How does a small protein hold on to a surface that is partly greasy and partly polar? Our site, on a putative hydrogenase maturation factor from Chloroflexota, sets hydrophobic side chains on helices beside acidic groups and loops with exposed backbone. Covering the greasy parts releases water, but covering a polar group has a cost unless it finds a new partner.

Here is the target: MAFLIIGYGNTLRGDDGAGRRVVEALADTLPPGAAVSLHQLTPEWAETISHVDHVIFVDATESQIPGAVRCFPLSAAPGRPDSHAVTPDSLLFMAAALYGRAPSAHVVTIAGESFALSESLSVRVAAAVPIAAAMIHDLIGRFQATEADPFAGRHPVSSAR

And here is our starting minibinder, 84 residues long: MRRRRRRGVDVSDEDVKKIVDLLFNWLLSQGVDLDIAEKFMEEFKEGYEKGSLKGLKKYVEAIEDPRTKRLLRIAYRLLRPIVE

Folding the sequences together gives this model.
């Protein structure tokens, strides 16, 4: 499998469900099983992601700018000693350590507005869902372009252009 | 898909420690009793030293509570490549 999109969060905590809504919006546009919606990350996903070339995690964050969508590359890192949570970076660490391989990884974040008890996204965060979905489609397109032509992502830097 | 044969992956003792700590903390976060999680890790440590997780697997399969057993099976599955 070339790529996997993992959206996660607690849909009962308002905007914490944004990452799952993004994956649900993508599901009809991607191959079956390429986008998954999880309540939380768990350790067994380390094996699954070790078998893909690219993984994109989709999560809600706290920020001063509700509805902002960001995308960052992610590197493996072991969990913090005082953390009880499985995180994207600790999954990558386990994939590399236990299965000899980790995918290239990105995190797409949507800045939440409200994490109060609610099954609904706030208006601004709901509006960010299609923006995040489009960003993920663009990223997948770049993966596929790079796979077909390894030099496609290496454009000459030109200030005259 | 081509299968990959494994007989204990080459993982440093330091990385093993980090993985054990991560899984121990995860088990606690999922509500596994402290004494059960500690015994699980004792059985893993003994198996890691001996090169066999038979004792750990026996312990996991003896757990009566289905939810606890499922969580321990997940941790066992991740730890198995380190030894077996």
């Amino acid at each position: 499998m070339a790529f996997l999109i993992i959206g996660y969060g607690n849909t009962l905590r308002g905007d914490d469900g944004a990452g799952r809504r993004v994956v649900e919006a993508l599901a009809d546009t991607l191959p079956p099983g390429a986008a998954v919606s999880l309540h939380q990350l768990t350790p067994e996903w380390a094996e699954t992601i070790s078998h893909v070339d690219h993984v994109i995690f989709v999560d809600a964050t706290e920020s001063q700018i509700p509805g902002a969508v960001r995308c960052f590359p992610l590197s493996a890192a072991p969990g913090r000693p005082d953390s009880h949570a499985v995180t994207p970076d600790s999954l990558l660490f386990m994939a590399a350590a236990l299965y000899g391989r980790a995918p290239s990884a990105h995190v797409v974040t949507i800045a939440g507005e409200s994490f109060a008890l609610s099954e609904s996204l706030s208006v601004r965060v709901a509006a960010a869902v299609p923006i995040a979905a489009a960003m993920i489609h663009d990223l997948i397109g770049r993966f596929q372009a790079t796979e077909a032509d390894p030099f496609a992502g290496r454009h000459p830097v030109s200030s005259a252009r | 898909m081509r299968r990959r044969r494994r007989r204990g992956v080459d993982v440093s003792d330091e990385d093993v420690k980090k993985i054990v700590d991560l899984l121990f903390n995860w088990l606690l976060s999922q509500g596994v009793d402290l004494d059960i999680a500690e015994k699980f890790m004792e059985e893993f440590k003994e198996g890691y030293e001996k090169g066999s997780l038979k004792g750990l697997k026996k312990y996991v399969e003896a757990i009566e509570d289905p939810r606890t057993k499922r969580l321990l099976r997940i941790a066992y599955r991740l730890l198995r490549p380190i030894v077996e």

All the structures and binding effects we discuss are computed, and none is measured.

The binder's first helix lies against target Pro43, Phe93, Met94, Leu98 and the loop around His84. Its fourth helix meets target Pro43, Glu44, Glu47 and Leu98. Each trial makes one mutation in the parent sequence, meaning the best design so far.

## Trial 1: Ile19Leu

We begin in the binder's first helix, where Ile19 rests against target Phe93 and Leu98. With Ile19Leu, the binder is predicted to bind much less readily, so isoleucine stays. Leucine keeps both partners and adds target Met94, so the contacts don't explain the loss. Perhaps its different branching fits poorly.

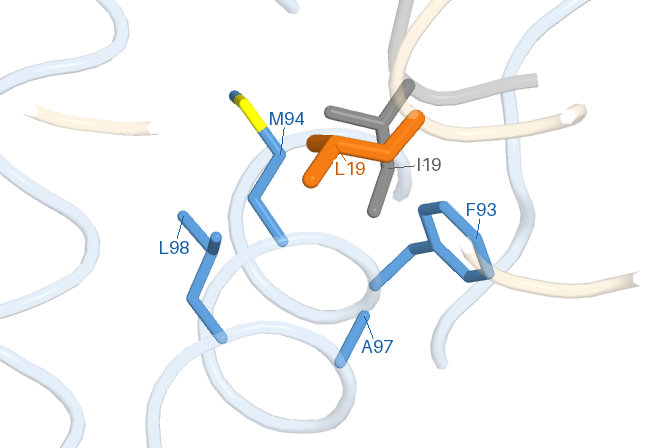
Ile19Leu, with the old side chain in gray, the new one in orange, and target Phe93, Met94, Ala97 and Leu98 in blue. Here and below, any dashes link polar atoms that lie close in one sampled model; the text follows the consensus of the predictions, so the two can differ.

## Trial 2: Asn25Ser

Further along, binder Asn25 hydrogen bonds to the backbone of target Pro81 and, through its own backbone, to target His84. Asn25Ser seems not to matter for predicted binding and is not kept. Serine only grazes target Ser83 and His84, but binder Gln30 gains a hydrogen bond to target Gln40, which may compensate.

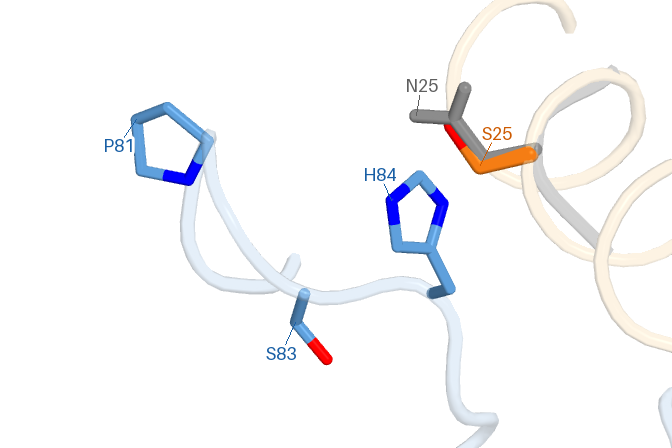
Asn25Ser beside target Pro81, Ser83 and His84.

## Trial 3: Gln30Leu

In the parent sequence, that same Gln30 only brushes target Gln40. For Gln30Leu, the computed verdict is strongly unfavorable, and glutamine stays. Leucine makes equally faint contact, while binder Arg77 loses its salt bridge to target Glu47. A greasy side chain may be ill suited to this polar spot.

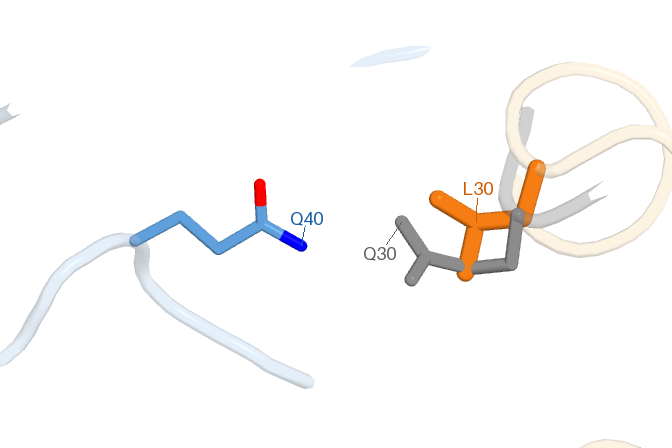
Gln30Leu beside target Gln40.

## Trial 4: Trp26Tyr

Trp26, also in the binder's first helix, covers target Thr42, Pro43 and Val86. The Trp26Tyr form is predicted to grip less tightly, and we set it aside. Tyrosine reaches the same three residues, though its smaller ring probably covers them less fully. Elsewhere, binder Leu78 picks up target Tyr99, while binder Ser29 loses a hydrogen bond and Arg77 its salt bridge.

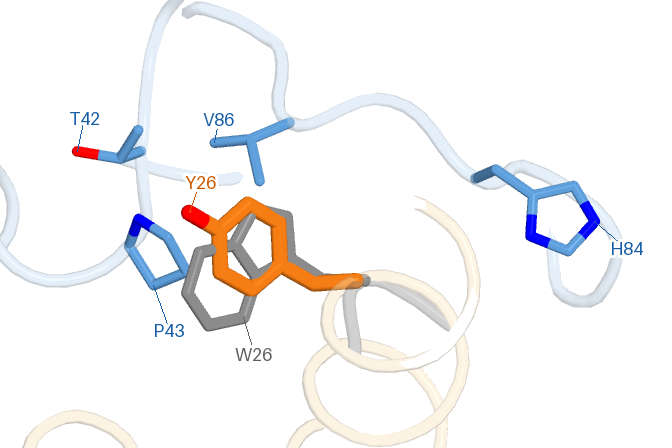
Trp26Tyr among target Thr42, Pro43, His84 and Val86.

## Trial 5: Ser29Gly

One turn on, binder Ser29 leans on target His84 and hydrogen bonds to its backbone. Ser29Gly strengthens predicted binding and enters the parent sequence.

Glycine hardly meets His84. The bond from binder Asn25 to that histidine goes too, as does the Arg77 salt bridge, while binder Gln30 gains a hydrogen bond to target Gln40. Removing the side chain may let the helix settle better against the target's loops. Notice that a design can give up several polar contacts and still improve.

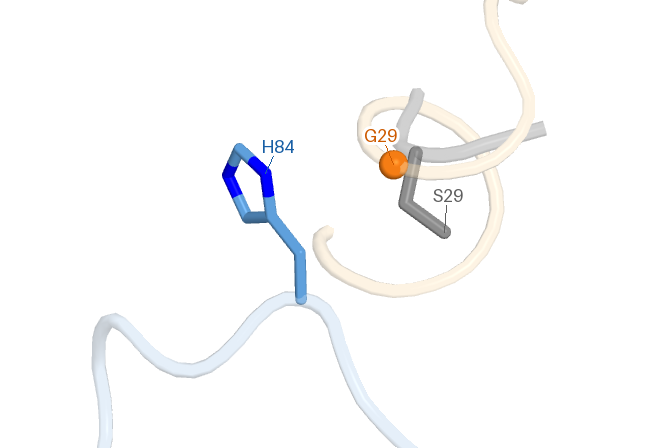
Ser29Gly beside target His84.

## Trial 6: Val11Ile

Val11, in the loop before the binder's first helix, now just skims target Ala97. With Val11Ile, the binder is expected to bind as before, so valine stays. Isoleucine does settle against Ala97, but one extra carbon presumably buries too little to matter.

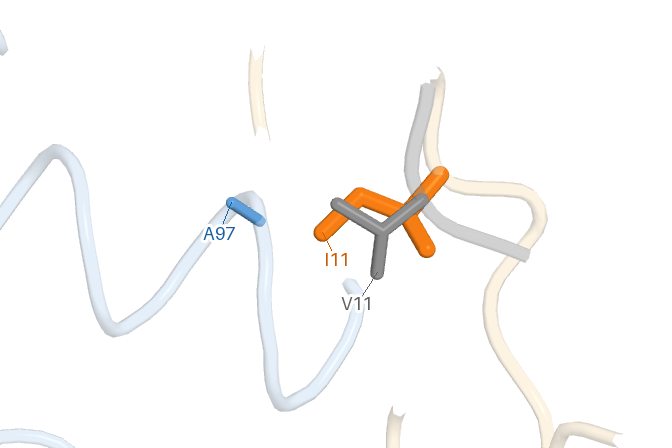
Val11Ile beside target Ala97.

## Trial 7: Trp26Phe

We return to binder Trp26, lying over target Thr42, Pro43 and Val86. Trp26Phe seems to hurt modelled binding and is dropped. Phenylalanine holds Thr42 and Pro43 but loses Val86, which suggests that a single ring is too small for this patch.

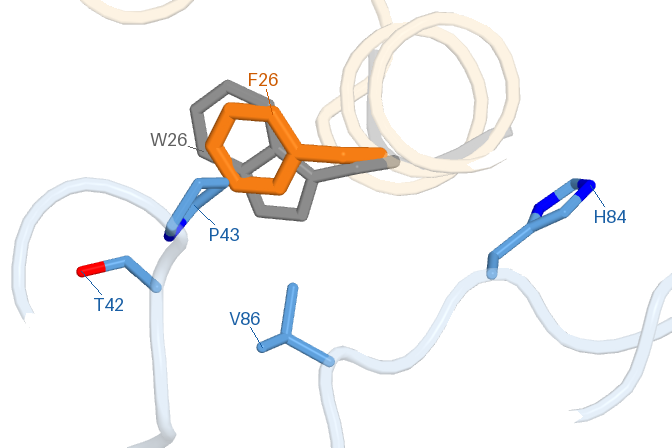
Trp26Phe among target Thr42, Pro43, His84 and Val86.

## Trial 8: Gln30His

Binder Gln30 now has its hydrogen bond to target Gln40. The predicted verdict on Gln30His is sharply unfavorable, so the parent sequence stands. Histidine loses the bond and only brushes target Gln40 and His84, although binder Ile74 and Leu78 gain hydrophobic contacts. Since polar histidine and greasy leucine both fare badly, glutamine's flexible reach and amide may be what suit this position.

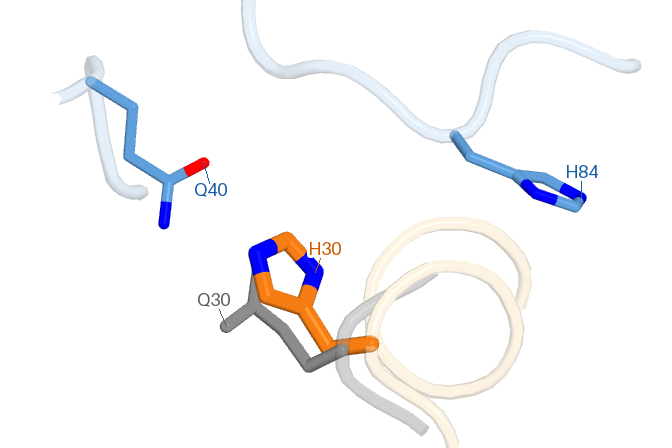
Gln30His near target Gln40 and His84.

## Trial 9: Lys18Trp

Lys18, in the binder's first helix, lies along target Pro78 and Phe93. The Lys18Trp form is computed to grip far less tightly and is discarded. Tryptophan leaves Phe93 and lies against the target loop from Pro78 to Pro81. Binder Asn25 regains its bond to target His84, but binder Leu22 parts from target Ser90, and Gln30 loses its bond to target Gln40. The bulky ring plausibly shifts the helix.

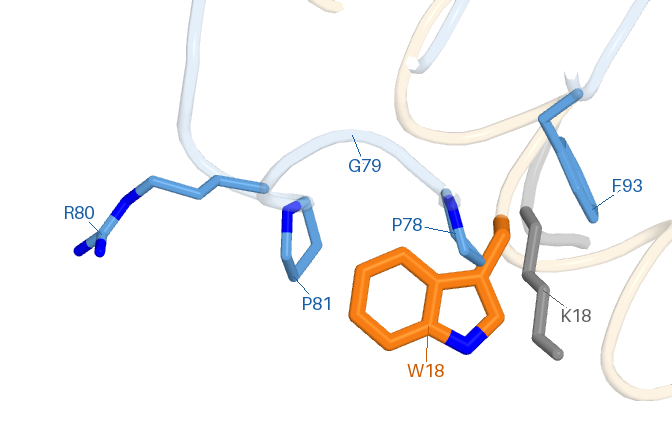
Lys18Trp with target Pro78, Gly79, Arg80, Pro81 and Phe93.

## Trial 10: Lys50Thr

Lys50, in the binder's second helix, has no lasting contact with the target. Lys50Thr leaves predicted binding unchanged and is not carried forward. Threonine finds no partner either, probably because this position lies outside the interface.

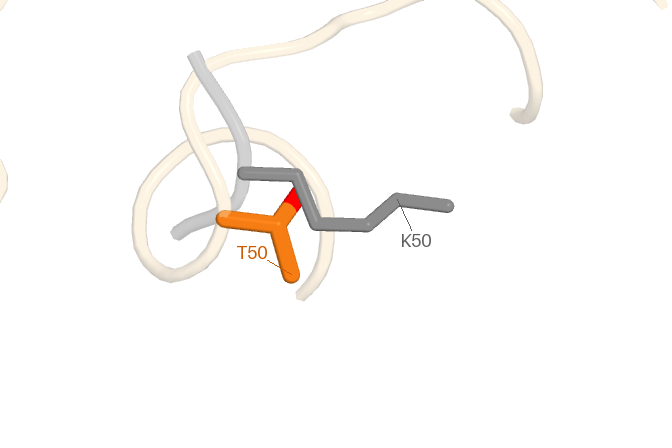
Lys50Thr, with no target residue near enough to draw.

## Trial 11: Trp26Gln

Now glutamine replaces binder Trp26, the ring over target Thr42, Pro43 and Val86. With Trp26Gln, the binder is predicted to bind far less readily, and tryptophan stays. No reliable bound arrangement emerges, so we cannot describe new contacts. Taken with tyrosine and phenylalanine, the result suggests that tryptophan's broad surface anchors the helix.

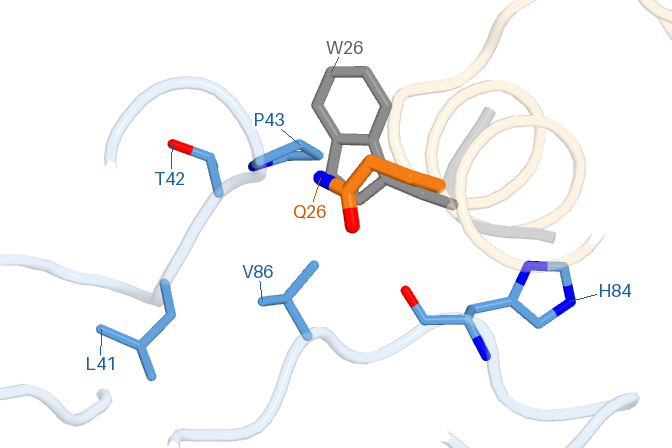
Trp26Gln with target Leu41, Thr42, Pro43, His84 and Val86.

## Trial 12: Gly29Gln

Binder Gly29 makes only glancing contact with target His84. Gly29Gln appears to hurt computed binding, so glycine remains. Glutamine skims target Gln40, His84 and Ala85. The binder's Arg77 salt bridge returns, but its Asn25 loses the bond to target Pro81. With glycine ahead of both serine and glutamine, the likely lesson is that a side chain here gets in the way.

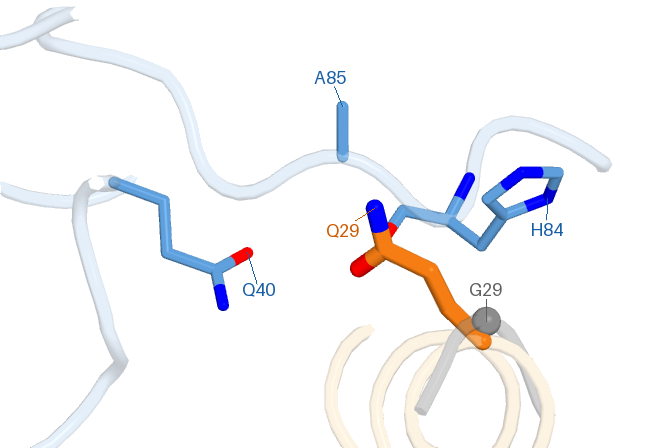
Gly29Gln near target Gln40, His84 and Ala85.

## Trial 13: Ile74Asn

Over in the binder's fourth helix, Ile74 sits against target Glu44. For Ile74Asn, the modelled verdict is unfavorable, and isoleucine stays. Asparagine scarcely reaches Glu44. Remember that glutamate has a hydrocarbon stem behind its charge, which isoleucine may cover better than a polar amide can.

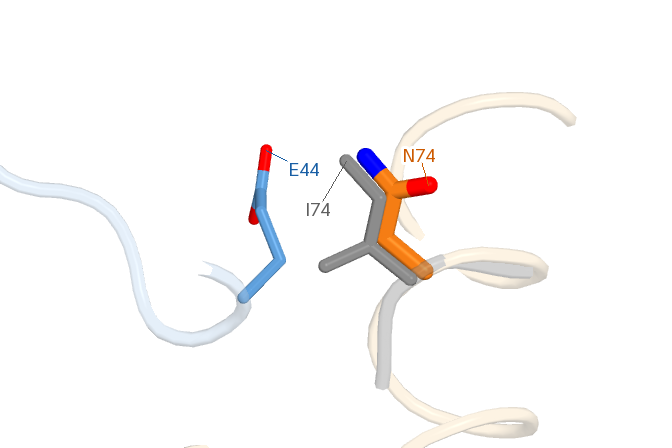
Ile74Asn beside target Glu44.

## Trial 14: Pro81Val

The binder has its own Pro81, in the fourth helix, and it makes no persistent contact with the target. Pro81Val strengthens predicted binding and joins Ser29Gly in the parent sequence. Valine nestles against target Leu98 and Tyr99, which probably extends the hydrophobic interface. Replacing proline also restores a backbone hydrogen bond donor and might steady the helix, but we cannot separate the two effects.

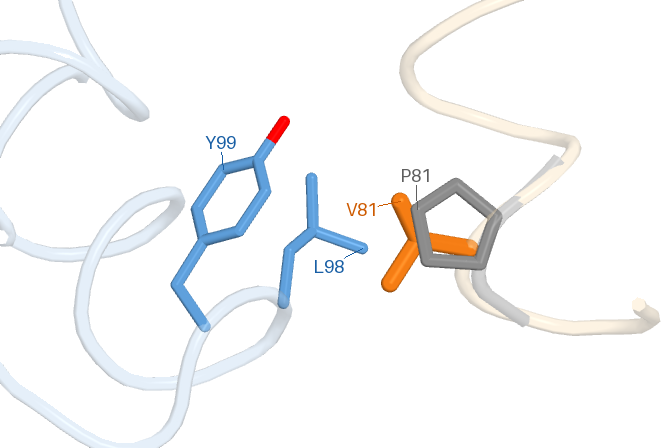
Binder Pro81Val beside target Leu98 and Tyr99.

## Trial 15: Arg5Leu

Arg5, in the binder's opening loop, has no regular partner on the target. With Arg5Leu, the binder is expected to bind much as before, and arginine stays. Leucine also remains unengaged, so there is presumably nothing for it to bury.

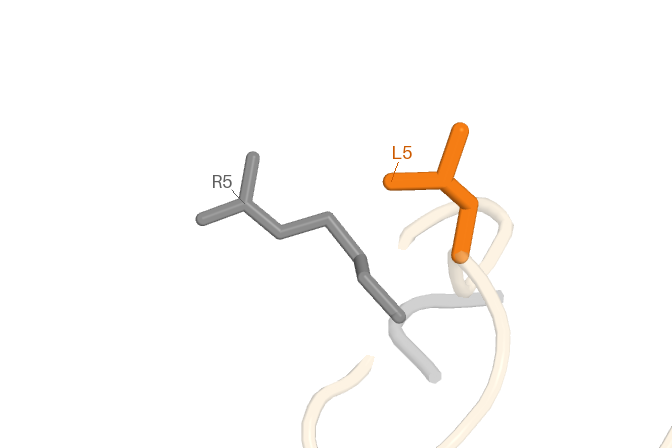
Arg5Leu, with no target residue close enough to show.

## Trial 16: Lys18Glu

Here we reverse the charge of binder Lys18, which lies against target Pro78 and Phe93. Lys18Glu seems to make little difference to predicted binding and is not kept. Glutamate retains both contacts, and binder Asp15 adds one with target Ala97. Recalling tryptophan at this position, we can infer that a slim, flexible shape matters more than charge.

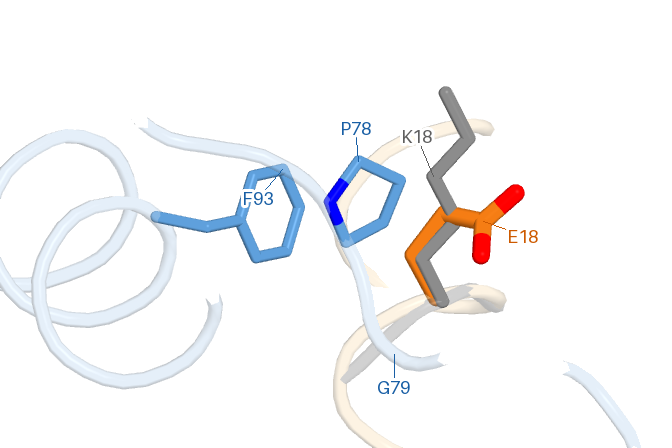
Lys18Glu with target Pro78, Gly79 and Phe93.

## What this target wants

The best design carries Ser29Gly + Pro81Val and is predicted to bind better than the start, with a confidently modelled interface.

Here is its sequence: MRRRRRRGVDVSDEDVKKIVDLLFNWLLGQGVDLDIAEKFMEEFKEGYEKGSLKGLKKYVEAIEDPRTKRLLRIAYRLLRVIVE

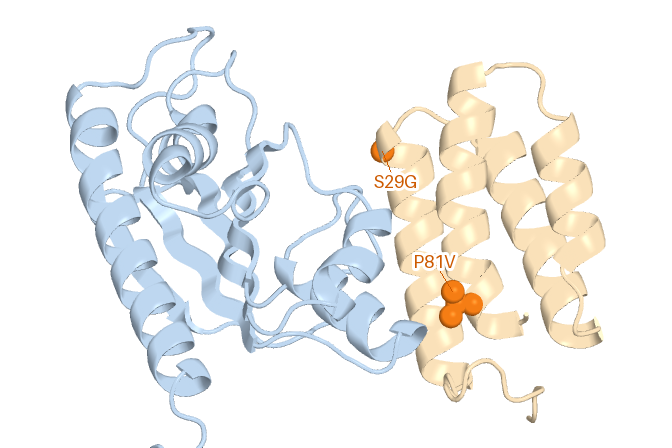
The whole final complex, with the target in pale blue, the binder in pale orange, and Ser29Gly + Pro81Val marked by orange spheres.

The predictions favor a hydrophobic face built from two binder helices. On the first, they want tryptophan at 26 over target Thr42, Pro43 and Val86, and isoleucine at 19 against target Phe93 and Leu98. On the fourth, they prefer isoleucine at 74 by target Pro43 and Glu44, and valine at 81 against target Leu98 and Tyr99. Binder Leu22, Leu23, Leu78 and Ile82 fill out this face, though no trial tests them.

By the target's loops, the predictions favor glycine at binder position 29 and glutamine at 30, within reach of target Gln40. Binder position 18 accepts a slender side chain of either charge, 25 tolerates serine, and the mutations at 5, 11 and 50 gain nothing. The Arg77 salt bridge appears dispensable.

The predictions argue against shrinking binder Trp26, replacing Gln30 with leucine or histidine, and putting a bulky ring at 18 or asparagine at 74. Even leucine for isoleucine at 19 is strongly disfavored, so the fit of each side chain seems to count for more than the number of neighbors it touches.